# Substitutions in an antibody Fv against a Weissella dithiol-disulfide isomerase

Our target is a dithiol-disulfide isomerase from Weissella, possibly one domain of it: MLEVYHFVTPLSAESIASEEMIMSYFEEMNQFVSYKLIPIVTMQSVRDTYHELKRNYKNIDYATVANNLSQLVLDTKAVQSQGRKAARAFYFKMQTQLLANKTYSKNLVLSTIAELNLDENIFLEDYNTLSTLNALRDDQNIAANMGIVTYPTMVVYNSTENRYAFQTTDFSSQGLAHVFNSSMSQKTTNASLHLVNYEESTN

Our starting Fv, numbered sequentially along its heavy (H:) and light (L:) chains: VH: QVQLQQSGGGSVKPGGSLKLSCSASGFTVDAAFMSWVRQTPEKRLEWVASMLNDVLITYPDTVKGRFTISRDTVKNIVYLQMSSLRSEDTAMYYCVRDGPIGFYWGQGTTVTVSS VL: DVLLTQTPLSLPVSLGEQASISCRSSQSFRRNKKSLAVEWYLQKPGQSPKLLIYKTSNRDSGVPDRFSGSGSGTDFTLKISRVEAEDLGIYYCFQDVAFPLTFGGGTKLEIK

Every structure and binding effect here is a prediction, and none has been measured.

## L:A37I

We begin with L:A37I, in CDR-L1, and computed binding stays about level. Alanine rests against target Q44, and so does isoleucine. The extra bulk seems tolerated but finds no new partner, so the starting design remains the running best.

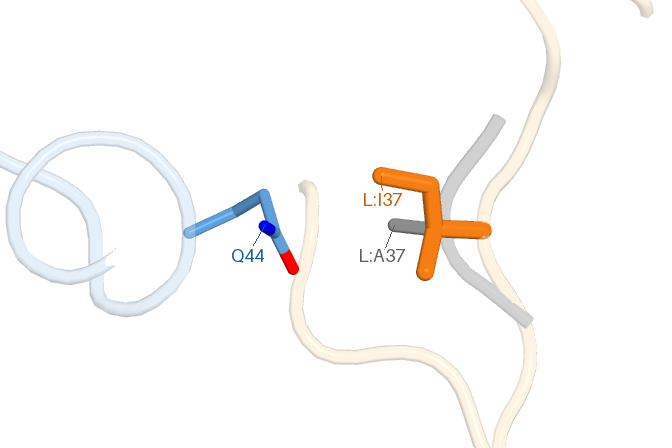
L:A37I beside target Q44, with the old side chain gray, the new one orange and target residues blue, as in all the close-ups. Only one of the repeated predictions is pictured each time, with dashes for its possible hydrogen bonds; the text counts only contacts that most of the models share.

## H:F33K/H:S35L/L:N32D

This mutant combines H:F33K/H:S35L/L:N32D, and the calculation strongly disfavors it. The model cannot place it reliably, so we have only the old contacts. H:F33 lies against target V41 and M43, H:S35 grazes M43, and L:N32 has no steady partner. Putting a charge on that hydrophobic patch is a plausible cause, though we cannot separate the substitutions.

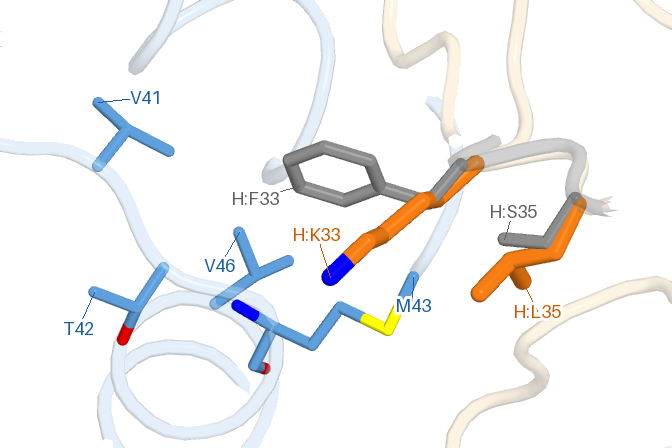
H:F33K/H:S35L, laid onto the earlier pose, with target V41, T42, M43 and V46.

## H:D30E

With H:D30E, in CDR-H1, computed binding drops sharply. Both acids only brush target N67. Elsewhere, H:F33 loses target V41 and L:A37 loses target Q44. The longer side chain may disturb how the loop sits, but its own contacts do not explain so large a fall.

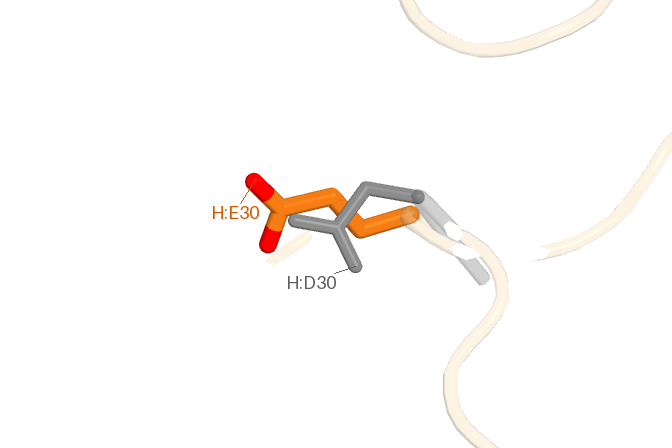
H:D30E, with no target residue close enough to be drawn.

## H:D98T

Next is H:D98T, in CDR-H3, which is far less likely to bind, by the model. The aspartate touches target M43, forms a salt bridge with R47 and hydrogen-bonds to Y62. Threonine is uncharged and cannot replace that salt bridge. The mutant's pose is uncertain, but we can infer that this carboxylate is an anchor.

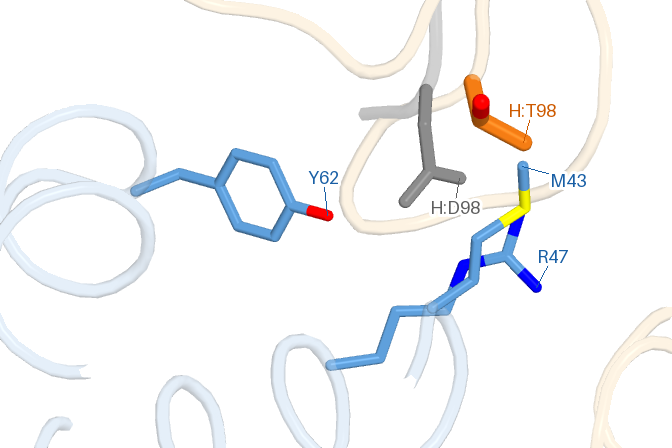
H:D98T with target M43, R47 and Y62.

## H:I101E

In the same loop, H:I101E is neither favored nor disfavored by the calculation. Isoleucine skims target R47 and H51. Glutamate only skims R47, and L:A37 loses target Q44. Notice that an acid near an arginine does not guarantee a salt bridge. We keep isoleucine.

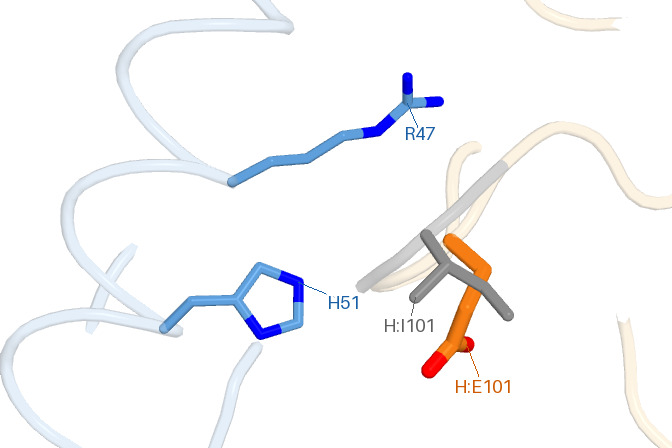
H:I101E with target R47 and H51.

## H:S35M

H:S35M, in CDR-H1, is inferior by the score. Methionine does make fuller contact with target M43 than serine, and the H:I101 backbone gains a hydrogen bond to R47. But H:N53 and H:V55 lose their hydrogen bonds to target S70 and R137, and L:V2 leaves target V149. Filling this space seems to unsettle contacts farther out.

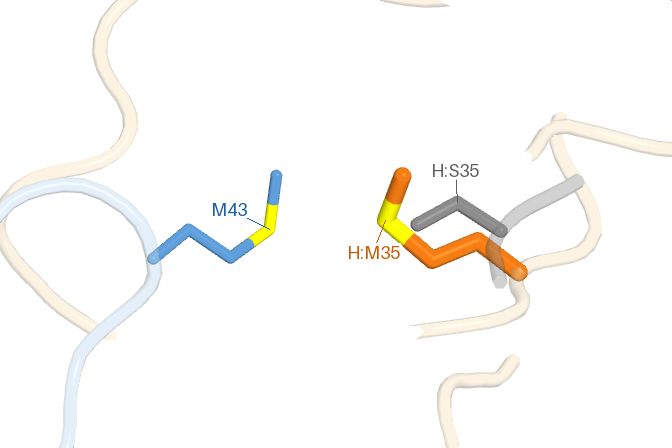
H:S35M with target M43.

## H:A31N

Now take H:A31N, also in CDR-H1, where computed binding goes down a long way. Asparagine keeps alanine's contact with target A63 and adds a hydrogen bond to N67, so the contacts do not account for the result. Perhaps a larger polar group is costly to fit against this helix.

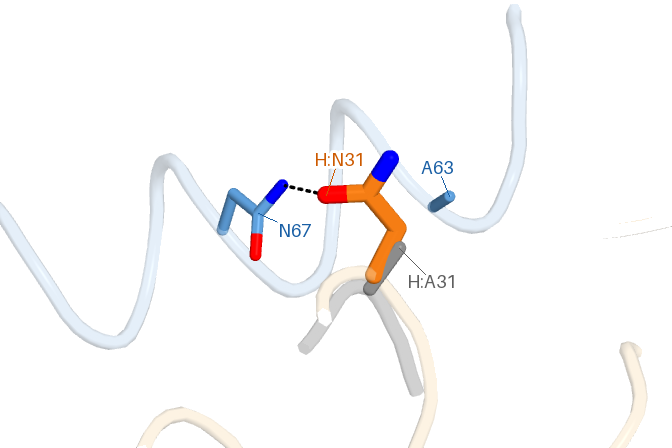
H:A31N with target A63 and N67.

## H:L56D/H:I57L/L:A37V

The mutant H:L56D/H:I57L/L:A37V is heavily disfavored by the calculation, and it has no dependable pose. In the running best, H:L56 of CDR-H2 nestles against target V41, L136 and Q140, H:I57 grazes R137, and L:A37 meets Q44. Aspartate on that largely hydrophobic surface is our likeliest suspect, although it is never tested alone.

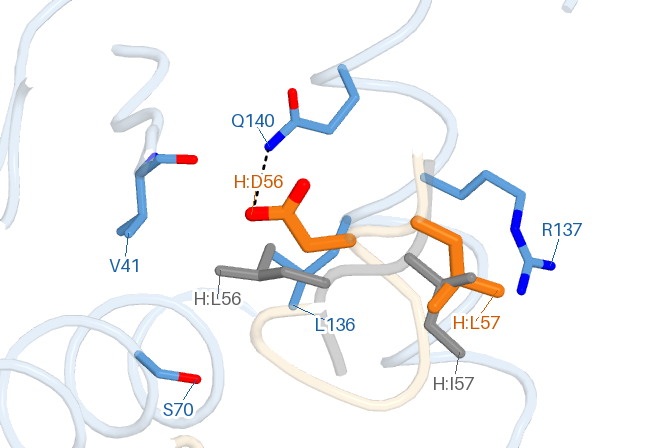
H:L56D/H:I57L with target V41, S70, L136, R137 and Q140.

## H:F103L

H:F103L, in CDR-H3, is more likely to bind, by the model. Phenylalanine presses against target M43, whereas leucine only brushes M43 and R47. Meanwhile L:D96 gains side-by-side contact with target Q44. The smaller side chain may let its neighbors settle more comfortably. This mutant becomes the running best.

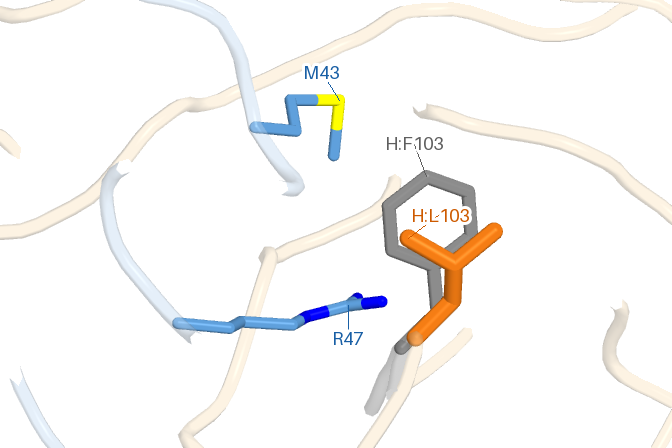
H:F103L with target M43 and R47.

## H:N53S

On that background, H:N53S is far inferior by the score. This CDR-H2 asparagine hydrogen-bonds to target N67 and S70, using an amide that can both donate and accept. Serine is shorter and probably cannot span the same partners, though the predicted pose is too uncertain to show us.

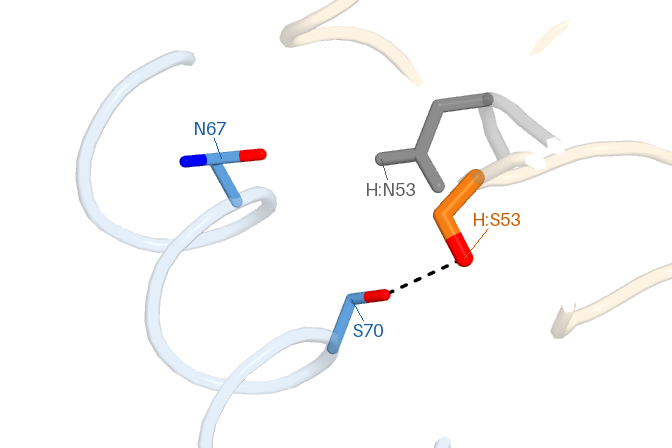
H:N53S with target N67 and S70.

## L:R31N

With L:R31N, in CDR-L1, computed binding goes up. Arginine has only glancing contact with target T169 and D170, and asparagine only with T169. These contacts offer no clear explanation, though the long, charged side chain seems dispensable. We carry L:R31N forward.

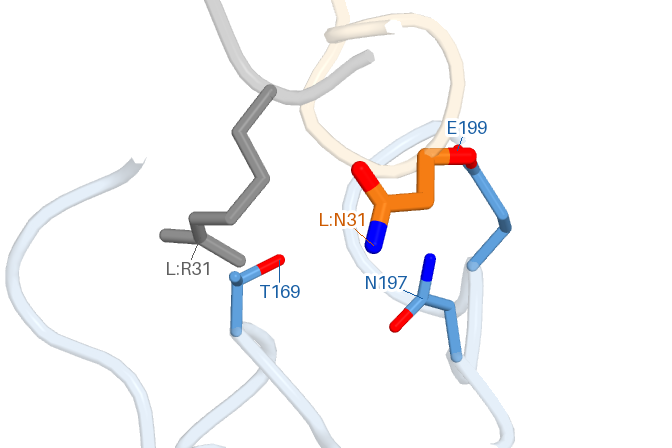
L:R31N, with the old binder laid onto the new pose, and target T169, N197 and E199.

## H:A31G/L:F29L/L:N32D

The calculation favors H:A31G/L:F29L/L:N32D. H:G31 gives up alanine's contact with target A63 and hydrogen-bonds to N67 through its backbone. L:L29 touches target V149 and T150 more lightly than phenylalanine did, and L:D32, like the asparagine before it, has no steady partner.

Nearby, L:L36 now reaches target T150, while L:D96 and the L:A37 backbone gain hydrogen bonds to Q44. Smaller side chains may let the loops settle closer, but no single substitution can take the credit. All three enter the running best.

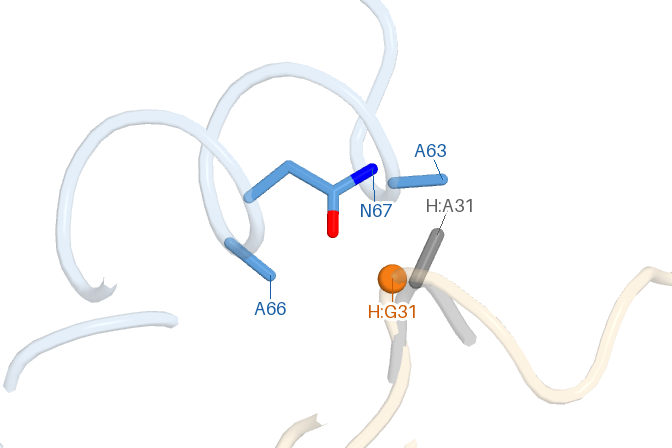
H:A31G with target A63, A66 and N67.

## H:L103F

H:L103F restores the original phenylalanine, and computed binding goes down. Leucine by now has no steady target contact. The ring regains target M43 and L:A98 picks up V149, but H:F33 loses target V41, L:Q27 loses V149 and L:L36 loses T150. Again, bulk here seems to cost more than it contributes, so leucine stays.

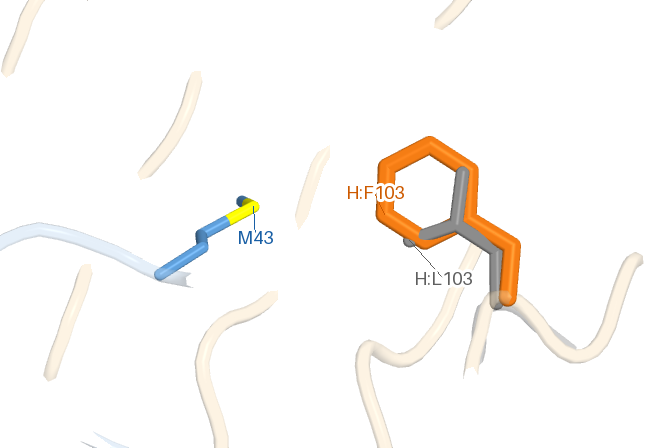
H:L103F with target M43.

## L:F99N

In CDR-L3, L:F99N makes the design much less likely to bind, by the model. Phenylalanine lies against target M43, while asparagine holds no steady contact. H:V55 gains target L133 and L:A98 gains V149, but the H:V55 hydrogen bond to R137 disappears, as do the contacts of H:F33 with V41 and L:L36 with T150. A small polar group seems a poor cover for methionine.

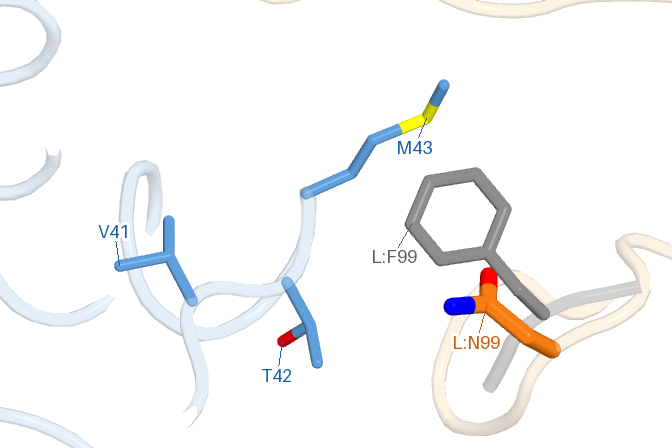
L:F99N with target V41, T42 and M43.

## H:L52F/L:F99L/L:L101F

For H:L52F/L:F99L/L:L101F, computed binding falls steeply. The pose shifts, and H:F52 contacts target A63, A66 and N67, where leucine met A66 and S70. L:L99 keeps target M43 and adds contact and a backbone hydrogen bond with Q44. L:F101 meets target R47 instead of M43.

H:G31 and H:N53 both lose their hydrogen bonds to target N67, and H:F33 loses V41. The new rings may crowd the interface, but we cannot assign the loss to any one substitution.

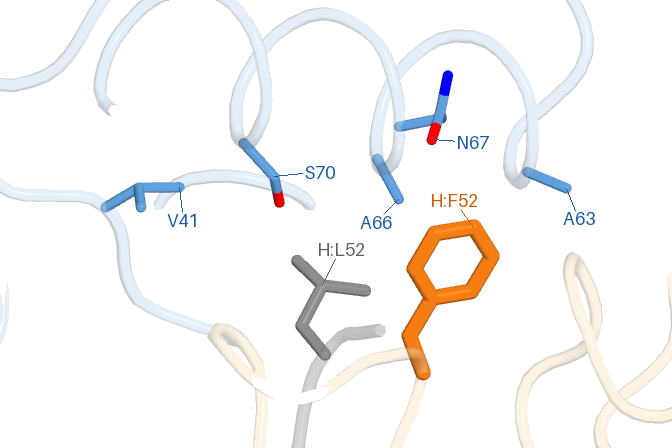
H:L52F with target V41, A63, A66, N67 and S70.

## What the predictions favor at this target

Our best design overall carries H:A31G/H:F103L/L:F29L/L:R31N/L:N32D. It is far superior to the start by the score, and its predicted interface is confident.

Here is its sequence: VH: QVQLQQSGGGSVKPGGSLKLSCSASGFTVDGAFMSWVRQTPEKRLEWVASMLNDVLITYPDTVKGRFTISRDTVKNIVYLQMSSLRSEDTAMYYCVRDGPIGLYWGQGTTVTVSS VL: DVLLTQTPLSLPVSLGEQASISCRSSQSLRNDKKSLAVEWYLQKPGQSPKLLIYKTSNRDSGVPDRFSGSGSGTDFTLKISRVEAEDLGIYYCFQDVAFPLTFGGGTKLEIK

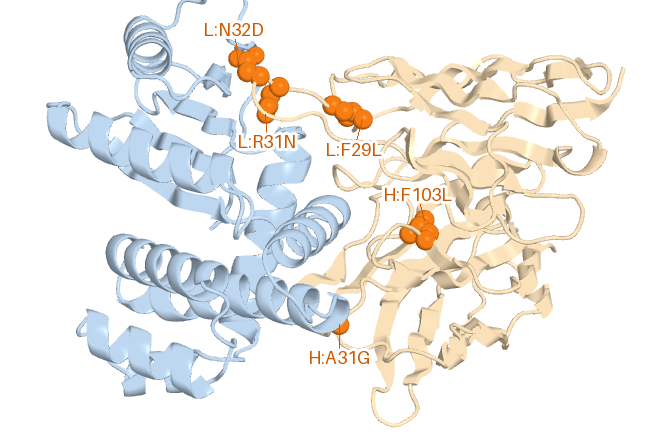
The whole final complex, with the target pale blue, the binder pale orange and side chains that differ from the start as orange spheres.

So what should we take away? The predictions favor hydrophobic cover for target V41 and M43, supplied by H:F33, H:L56, L:F99 and L:L101. They favor acids around target R47, where H:D98, L:E39 and L:D96 form salt bridges, although only H:D98 is tested by substitution.

Around that core, the model prefers the amide of H:N53 for target N67 and S70. Its best design also has H:L52 against target A66 and S70, H:P100 against Y50 and Y62, and backbone hydrogen bonds to Q44, N67 and R137.

Elsewhere, smaller often fares better in the calculation: leucine at H:103, asparagine at L:31, serine at H:35 and, within a combined mutant, glycine at H:31. The predictions advise against lengthening H:D30, putting asparagine at H:31, or placing polar or charged groups on the hydrophobic core. Above all, they advise against trusting a new contact until we have checked what it displaces.